A minibinder against a Bacillaceae sporulation protein

The starting design is a 94-residue minibinder that lays its fourth strand alongside a strand of its target, a sporulation protein from Bacillaceae. All structures and outcomes here are computed, and none has been checked by experiment.

Target sequence: MLLRKYMSKIGIGSATVDLVLDKETYSPGEKVTGTLYIKGGTIPQKIKQLQCDLMKINNQADQQSIASITLFAPDIIDPADCAKIPFEFVLPNLPATTDSLTYRFKTTLVFEEGIDSLDHDTIQILKNKPSGGENDEKIMEKNSVHL

Starting binder: DPNVEVIANDFDDGSVELIVTDGDQVYIFDIRRANGMVIVTFRPVYVDPNGEFTVSSTAELDGNTVKLTITEKYKDDPEPKIITITKELPPPQN

Predicted structure:
Amino acid sequence: MLLRKYMSKIGIGSATVDLVLDKETYSPGEKVTGTLYIKGGTIPQKIKQLQCDLMKINNQADQQSIASITLFAPDIIDPADCAKIPFEFVLPNLPATTDSLTYRFKTTLVFEEGIDSLDHDTIQILKNKPSGGENDEKIMEKNSVHL
Amino acid sequence: DPNVEVIANDFDDGSVELIVTDGDQVYIFDIRRANGMVIVTFRPVYVDPNGEFTVSSTAELDGNTVKLTITEKYKDDPEPKIITITKELPPPQN
Repeated sequence: MLLRKYMSKIGIGSATVDLVLDKETYSPGEKVTGTLYIKGGTIPQKIKQLQCDLMKINNQADQQSIASITLFAPDIIDPADCAKIPFEFVLPNLPATTDSLTYRFKTTLVFEEGIDSLDHDTIQILKNKPSGGENDEKIMEKNSVHL
Repeated sequence: DPNVEVIANDFDDGSVELIVTDGDQVYIFDIRRANGMVIVTFRPVYVDPNGEFTVSSTAELDGNTVKLTITEKYKDDPEPKIITITKELPPPQN
């Protein structure tokens, strides 16, 4: 038990997080949907928070968080457990993906003790024609309300 | 910091909106409770298209108290600017 506890603090045998998106390609302003899976490790662990950042990555490898969602669930995850959390994220109006501009979700599972568990999911943003007022209004309303 | 202003809007459903202004920068936090969770959304209103100014945020929860940290960074500046905001949330509803 002590060896497993030490190994979990340095990330070996810790609980894992996996964001599974329903698709990989989106239009600007589209709602991204999927499921967050948290699978137990070798010992019970207390989860402090789960954070998901939408990252913009340019060709100089600069990474920028454009938006984030943080979930606080005061819970212990046991070795046999698998938690499933519905994921929804309304994209802002973003430039399309190019050879020099990419986007990904960075998912971070933070424990009360030990190092974080990470997951990354690349997405593609398609070119889109300018949105009409209704689409912009709906996107703005969802970002203000669902958050 | 005298240039940082915070407007807090508490809504009837127990959700909170924080509008944080630092000069020309405007940040929006939405904080709500759902299914036994506290959910914090962070977004800047304006994003520098060239990446010369970047911003990120972290959140911490202790009881009903949320601590928000905004990190502002100019590409050529060795020191980021840190803004910390503390907000007491309404008690959870059952």

Binder residues V38, V40 and F42 form backbone hydrogen bonds with target F72, T70 and S68, respectively. The target's F72 also lies against binder V38 and V40 and, from the fifth strand, A59 and L61. Binder M37 covers target L71, F72 and A73. Farther along, binder T54 rests on target Q64, and the backbone of binder P49 accepts a hydrogen bond from target K56. This design is the initial running best, against which mutants are compared.

The mutant M37F, on the fourth strand, leaves predicted binding unchanged. The ring keeps methionine's contacts with target L71 and A73 but exchanges F72 for I38 and I85. Binder N35 gains a hydrogen bond to the backbone of target K84, and binder T41 settles against target I69 and F89. The added contacts bring no clear advantage, and the mutation is not kept.

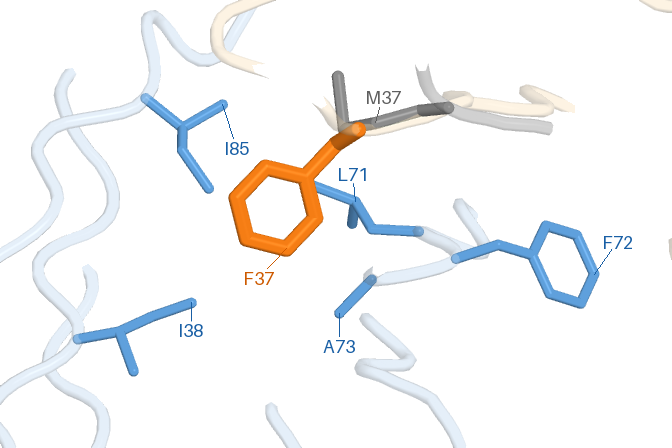
M37F with target I38, L71, F72, A73 and I85, showing the old side chain in gray, the new one in orange and target residues in blue. Here and below, any dashes link polar atoms that lie close in one sampled model; some don't hold up in repeat predictions, and the text doesn't count them.

L61Q, on the fifth strand, is predicted to weaken binding. Glutamine still lies against target F72, as leucine does, but its polar amide is probably a poorer partner for an aromatic ring and costlier to shield from water. Leucine stays.

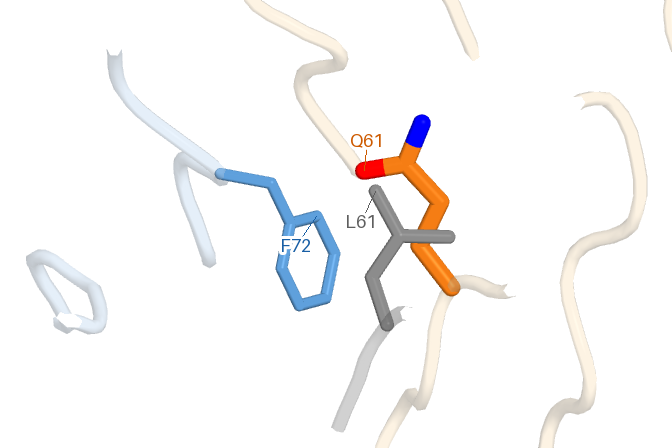
L61Q beside target F72.

With V38L, predicted binding is about the same. The longer side chain preserves both the backbone hydrogen bond and the packing with target F72, while binder T41 picks up target I69. Either aliphatic residue seems to serve, and the running best keeps valine.

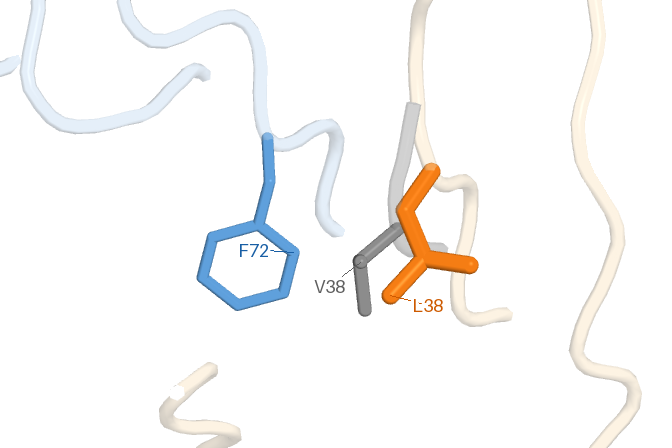
V38L beside target F72.

D30Y, on the third strand, makes no appreciable difference to predicted binding. Aspartate only grazes target N143, and tyrosine finds no consistent partner. The pose shifts, bringing binder T41 against target F89 and binder P44 against target A67, but the mutation is not adopted.

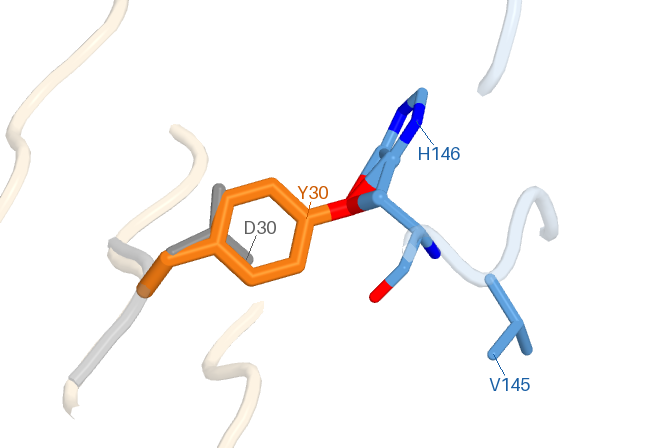
D30Y near target V145 and H146, with the old binder laid onto the new pose.

Predicted binding is unchanged by P44G, on the fourth strand. Proline and glycine both just brush target I66. In a shifted pose, binder T41 meets target I69, and binder Y46 meets target Q64 and I66. These contacts might offset glycine's greater flexibility, or the proline may simply matter little in this design. P44 is retained.

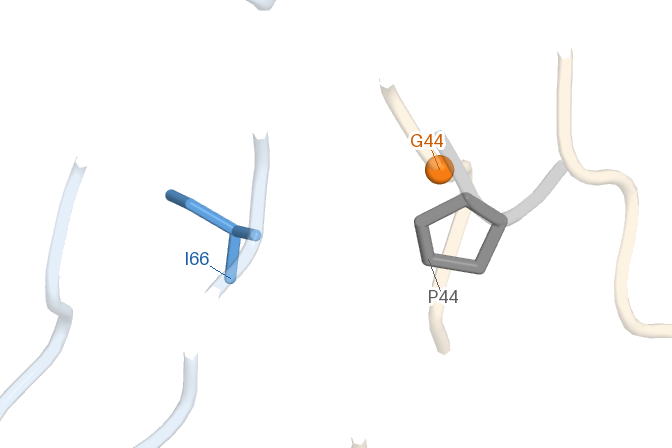
P44G beside target I66.

The mutant T84I also leaves predicted binding where it was, although the pose moves. Neither residue at this seventh-strand position makes lasting contact with the target, so the extra hydrophobic surface has no partner there. It is set aside.

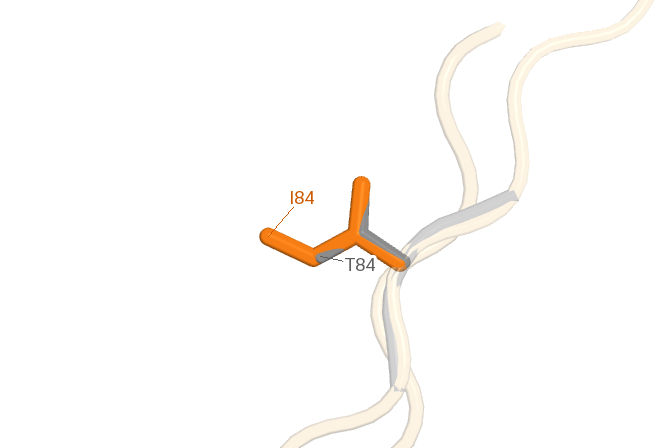
T84I with the old binder laid onto the new pose and no target residue close enough to draw.

T41M and A59T together give essentially unchanged predicted binding. On the fourth strand, methionine skims target S68 and I69 as threonine does, and lightly reaches E88. On the fifth, T59 takes over alanine's contact with target F72. Both appear tolerated, though opposing effects could cancel, and neither is kept.

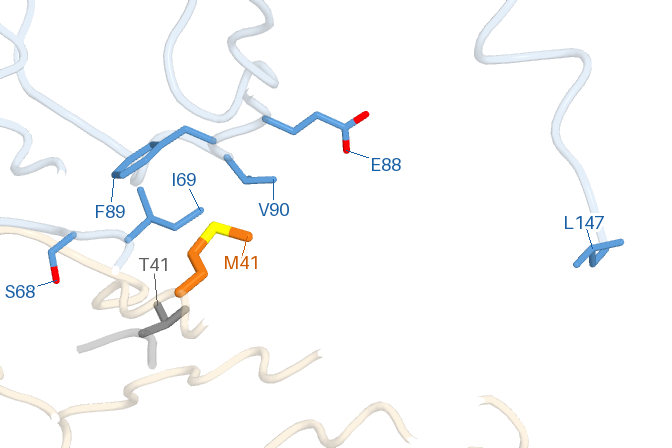
T41M with target S68, I69, E88, F89, V90 and L147.

For D30L, predicted binding is unchanged. The faint contact with target N143 disappears, and leucine makes no stable replacement. Acidic, aromatic and aliphatic residues thus fare alike at binder position 30, suggesting that it contributes little to recognition. Aspartate remains.

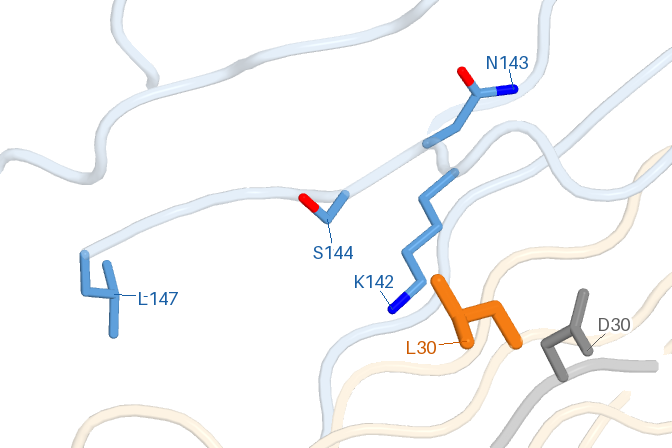
D30L near target K142, N143, S144 and L147.

Combining I39E and F42Q, both on the fourth strand, greatly reduces predicted binding. Beforehand, I39 lightly touches target I69, T70, L71 and L147, and F42 pairs through its backbone with target S68. The mutant cannot be placed on the target with confidence, so its contacts are unknown. A charge near hydrophobic target residues could be unfavorable, and losing phenylalanine could destabilize the binder's strand, but the effects cannot be separated. Both mutations are dropped.

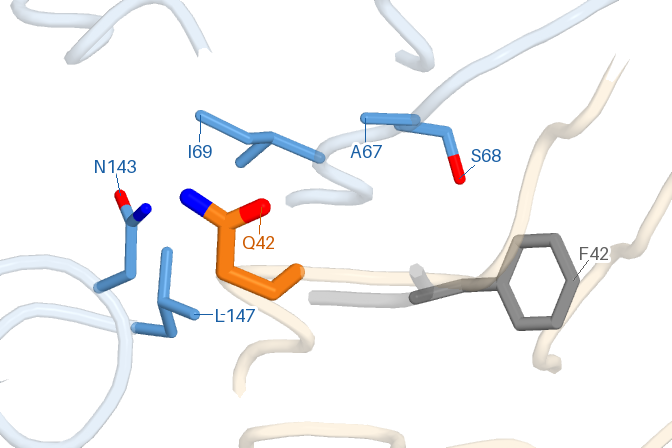
F42Q near target A67, S68, I69, N143 and L147, with the mutant laid onto the earlier design's pose.

Predicted binding is much weaker with V40F and V47Q. F40 retains valine's backbone hydrogen bond to target T70 and its contact with F72, while Q47, in the following loop, turns a glancing contact with target I66 into closer packing. Binder V38, however, loses its side-chain contact with target F72. The bulky new ring may crowd that cluster, although the polar loop substitution could also be responsible. Both valines stay.

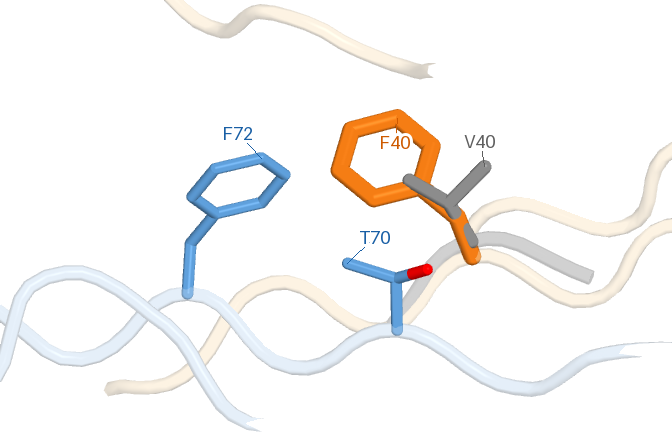
V40F with target T70 and F72.

R43P, on the fourth strand, is predicted to weaken binding sharply. Arginine barely reaches target A67 and N143, and proline holds no regular contact. The pose shifts and binder T54 leaves target Q64. Since the arginine touches so little, a likelier cause is the backbone: proline restricts its angles and lacks an amide hydrogen, which may distort the strand beside F42. The mutation is discarded.

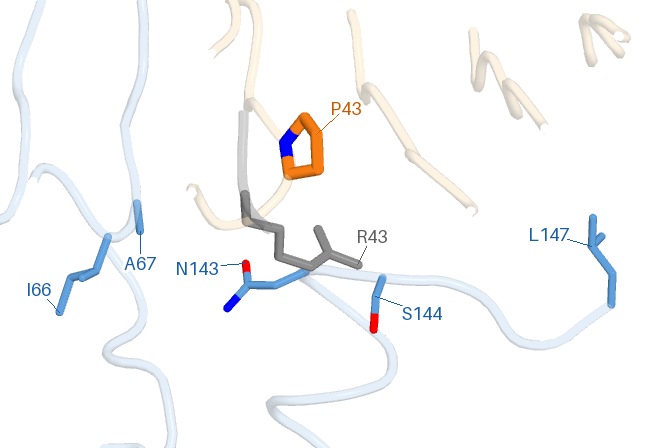
R43P with target I66, A67, N143, S144 and L147.

The pair R32M and T58A leaves predicted binding unchanged. On the third strand, methionine gives up arginine's marginal contacts with target V145 and H146. Position 58, on the fifth, has no persistent target contact with either residue. The pose shifts, but these side chains seem peripheral, and the running best stands.

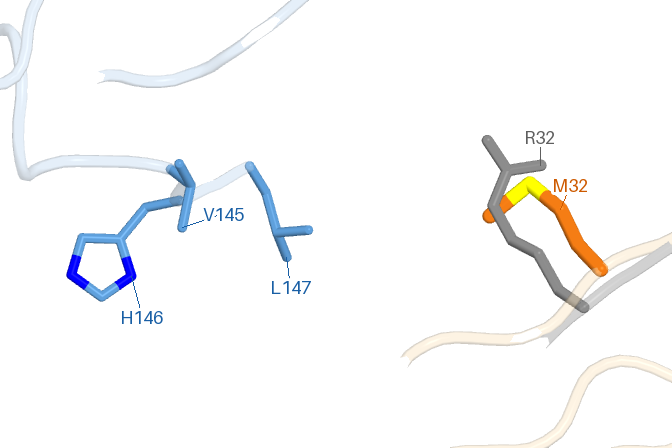
R32M near target V145, H146 and L147.

With M37F and Y46T, predicted binding is improved. F37 again trades target F72 for I38 and I85 while keeping L71 and A73. Binder N35 again bonds to the backbone of target K84, and binder T41 meets target I69 and F89. In the loop, T46 just touches target N93, whereas tyrosine has no steady partner. Because M37F alone is neutral, the comparison points to Y46T, though it may need F37 to have its effect. So light a contact hardly explains the gain; perhaps the smaller residue lets the loop sit more comfortably. This mutant becomes the running best.

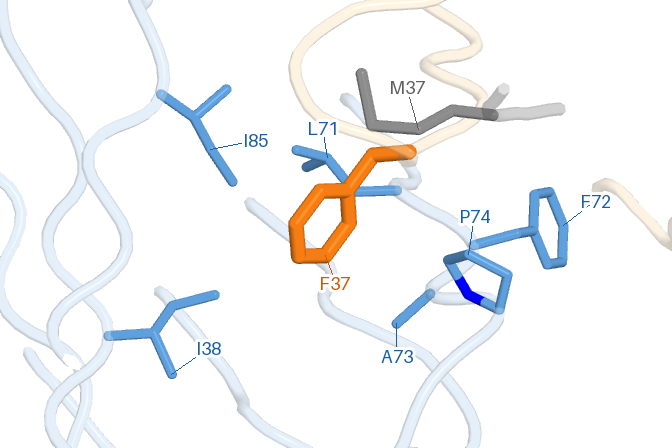
M37F with target I38, L71, F72, A73, P74 and I85.

Adding T41P to that design is predicted to strengthen binding. Proline lies against target I69 and F89 just as threonine does, so the contacts alone do not account for the result. Its compact, nonpolar ring may fit these hydrophobic residues and hold the backbone in a suitable shape, which the flexible methionine tried earlier would not do. The contrast with R43P shows how much proline's effect can depend on position. T41P joins the running best.

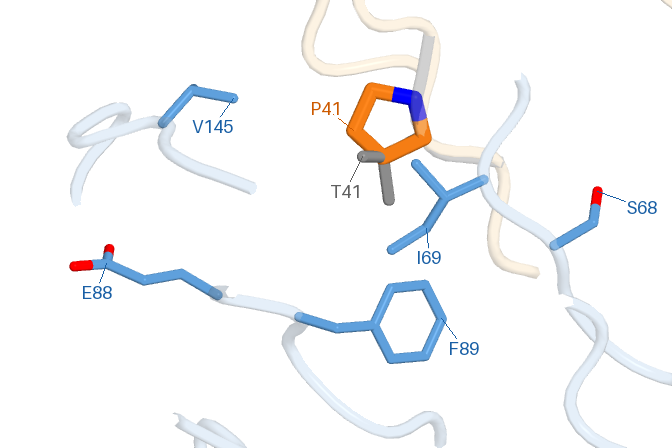
T41P with target S68, I69, E88, F89 and V145.

S57H, on the fifth strand, reduces predicted binding. Serine only grazes target S68, whereas histidine forms a hydrogen bond to it. That bond may not repay the cost of fitting a larger polar group beside the paired strands and stripping away its water. Serine is kept.

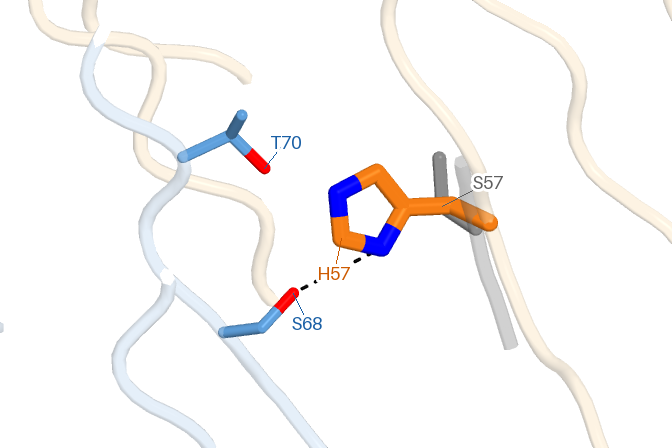
S57H with target S68 and T70.

Predicted binding is unchanged with Q93K, in the binder's C-terminal tail. Neither glutamine nor lysine engages the target consistently, so the new charge apparently has nothing to act on. It is not carried forward.

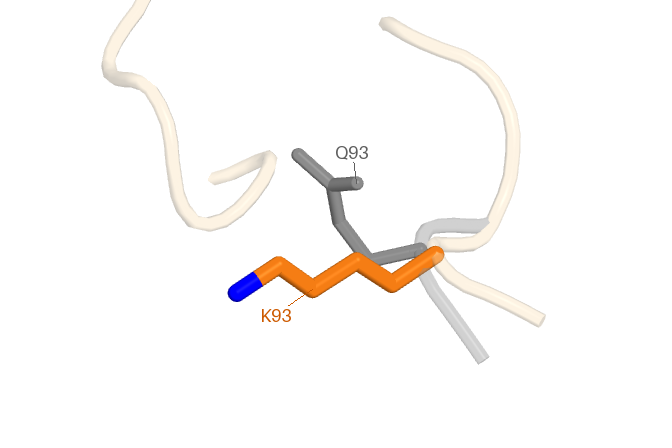
Q93K, with no target residue close enough to draw.

The best design overall carries M37F, T41P and Y46T. Its predicted binding is far stronger than that of the starting design, and its interface is modelled with confidence.

Final binder: DPNVEVIANDFDDGSVELIVTDGDQVYIFDIRRANGFVIVPFRPVTVDPNGEFTVSSTAELDGNTVKLTITEKYKDDPEPKIITITKELPPPQN

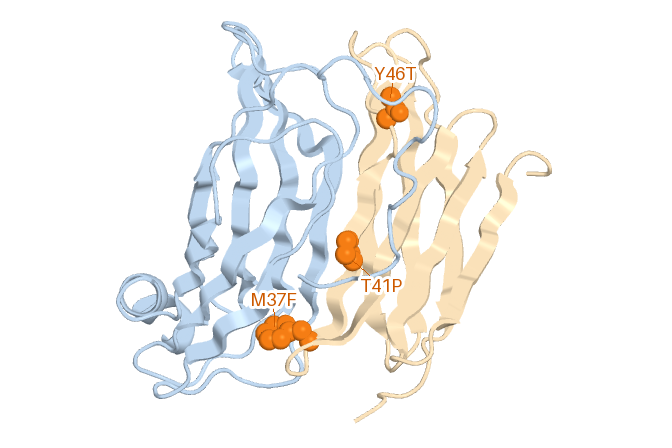
The final complex, with the target in pale blue, the binder in pale orange and side chains that differ from the start as orange spheres.

The predictions favor a binder that pairs a strand with target S68, T70 and F72 through the backbone of F42, V40 and V38. Around target F72 they favor nonpolar side chains of modest size: valine or leucine at binder position 38, valine at 40, a small residue at 59 and leucine at 61. Binder F37 covers target I38, L71, A73, P74 and I85, with binder I39 also on L71 and N35 bonded to the backbone of target K84. Proline is the preferred residue of those tried at binder position 41, against target I69 and F89.

In the final model the interface continues with binder R43 on target V90, P44 on target P92 and T54 on target Q64. Binder V45 and V47 form backbone hydrogen bonds with target N93, and V47 nestles against target I66, P92 and L94. Between these valines, threonine is favored over tyrosine at position 46, at least alongside F37.

The predictions argue against glutamine at binder position 61, histidine at 57 and proline at 43, and against the combinations I39E with F42Q and V40F with V47Q. The changes tried at binder positions 30, 32, 58, 84 and 93 offer little. Additional contacts do not reliably improve predicted binding to this target, which seems to depend more on a well-shaped strand with snug nonpolar packing beside it.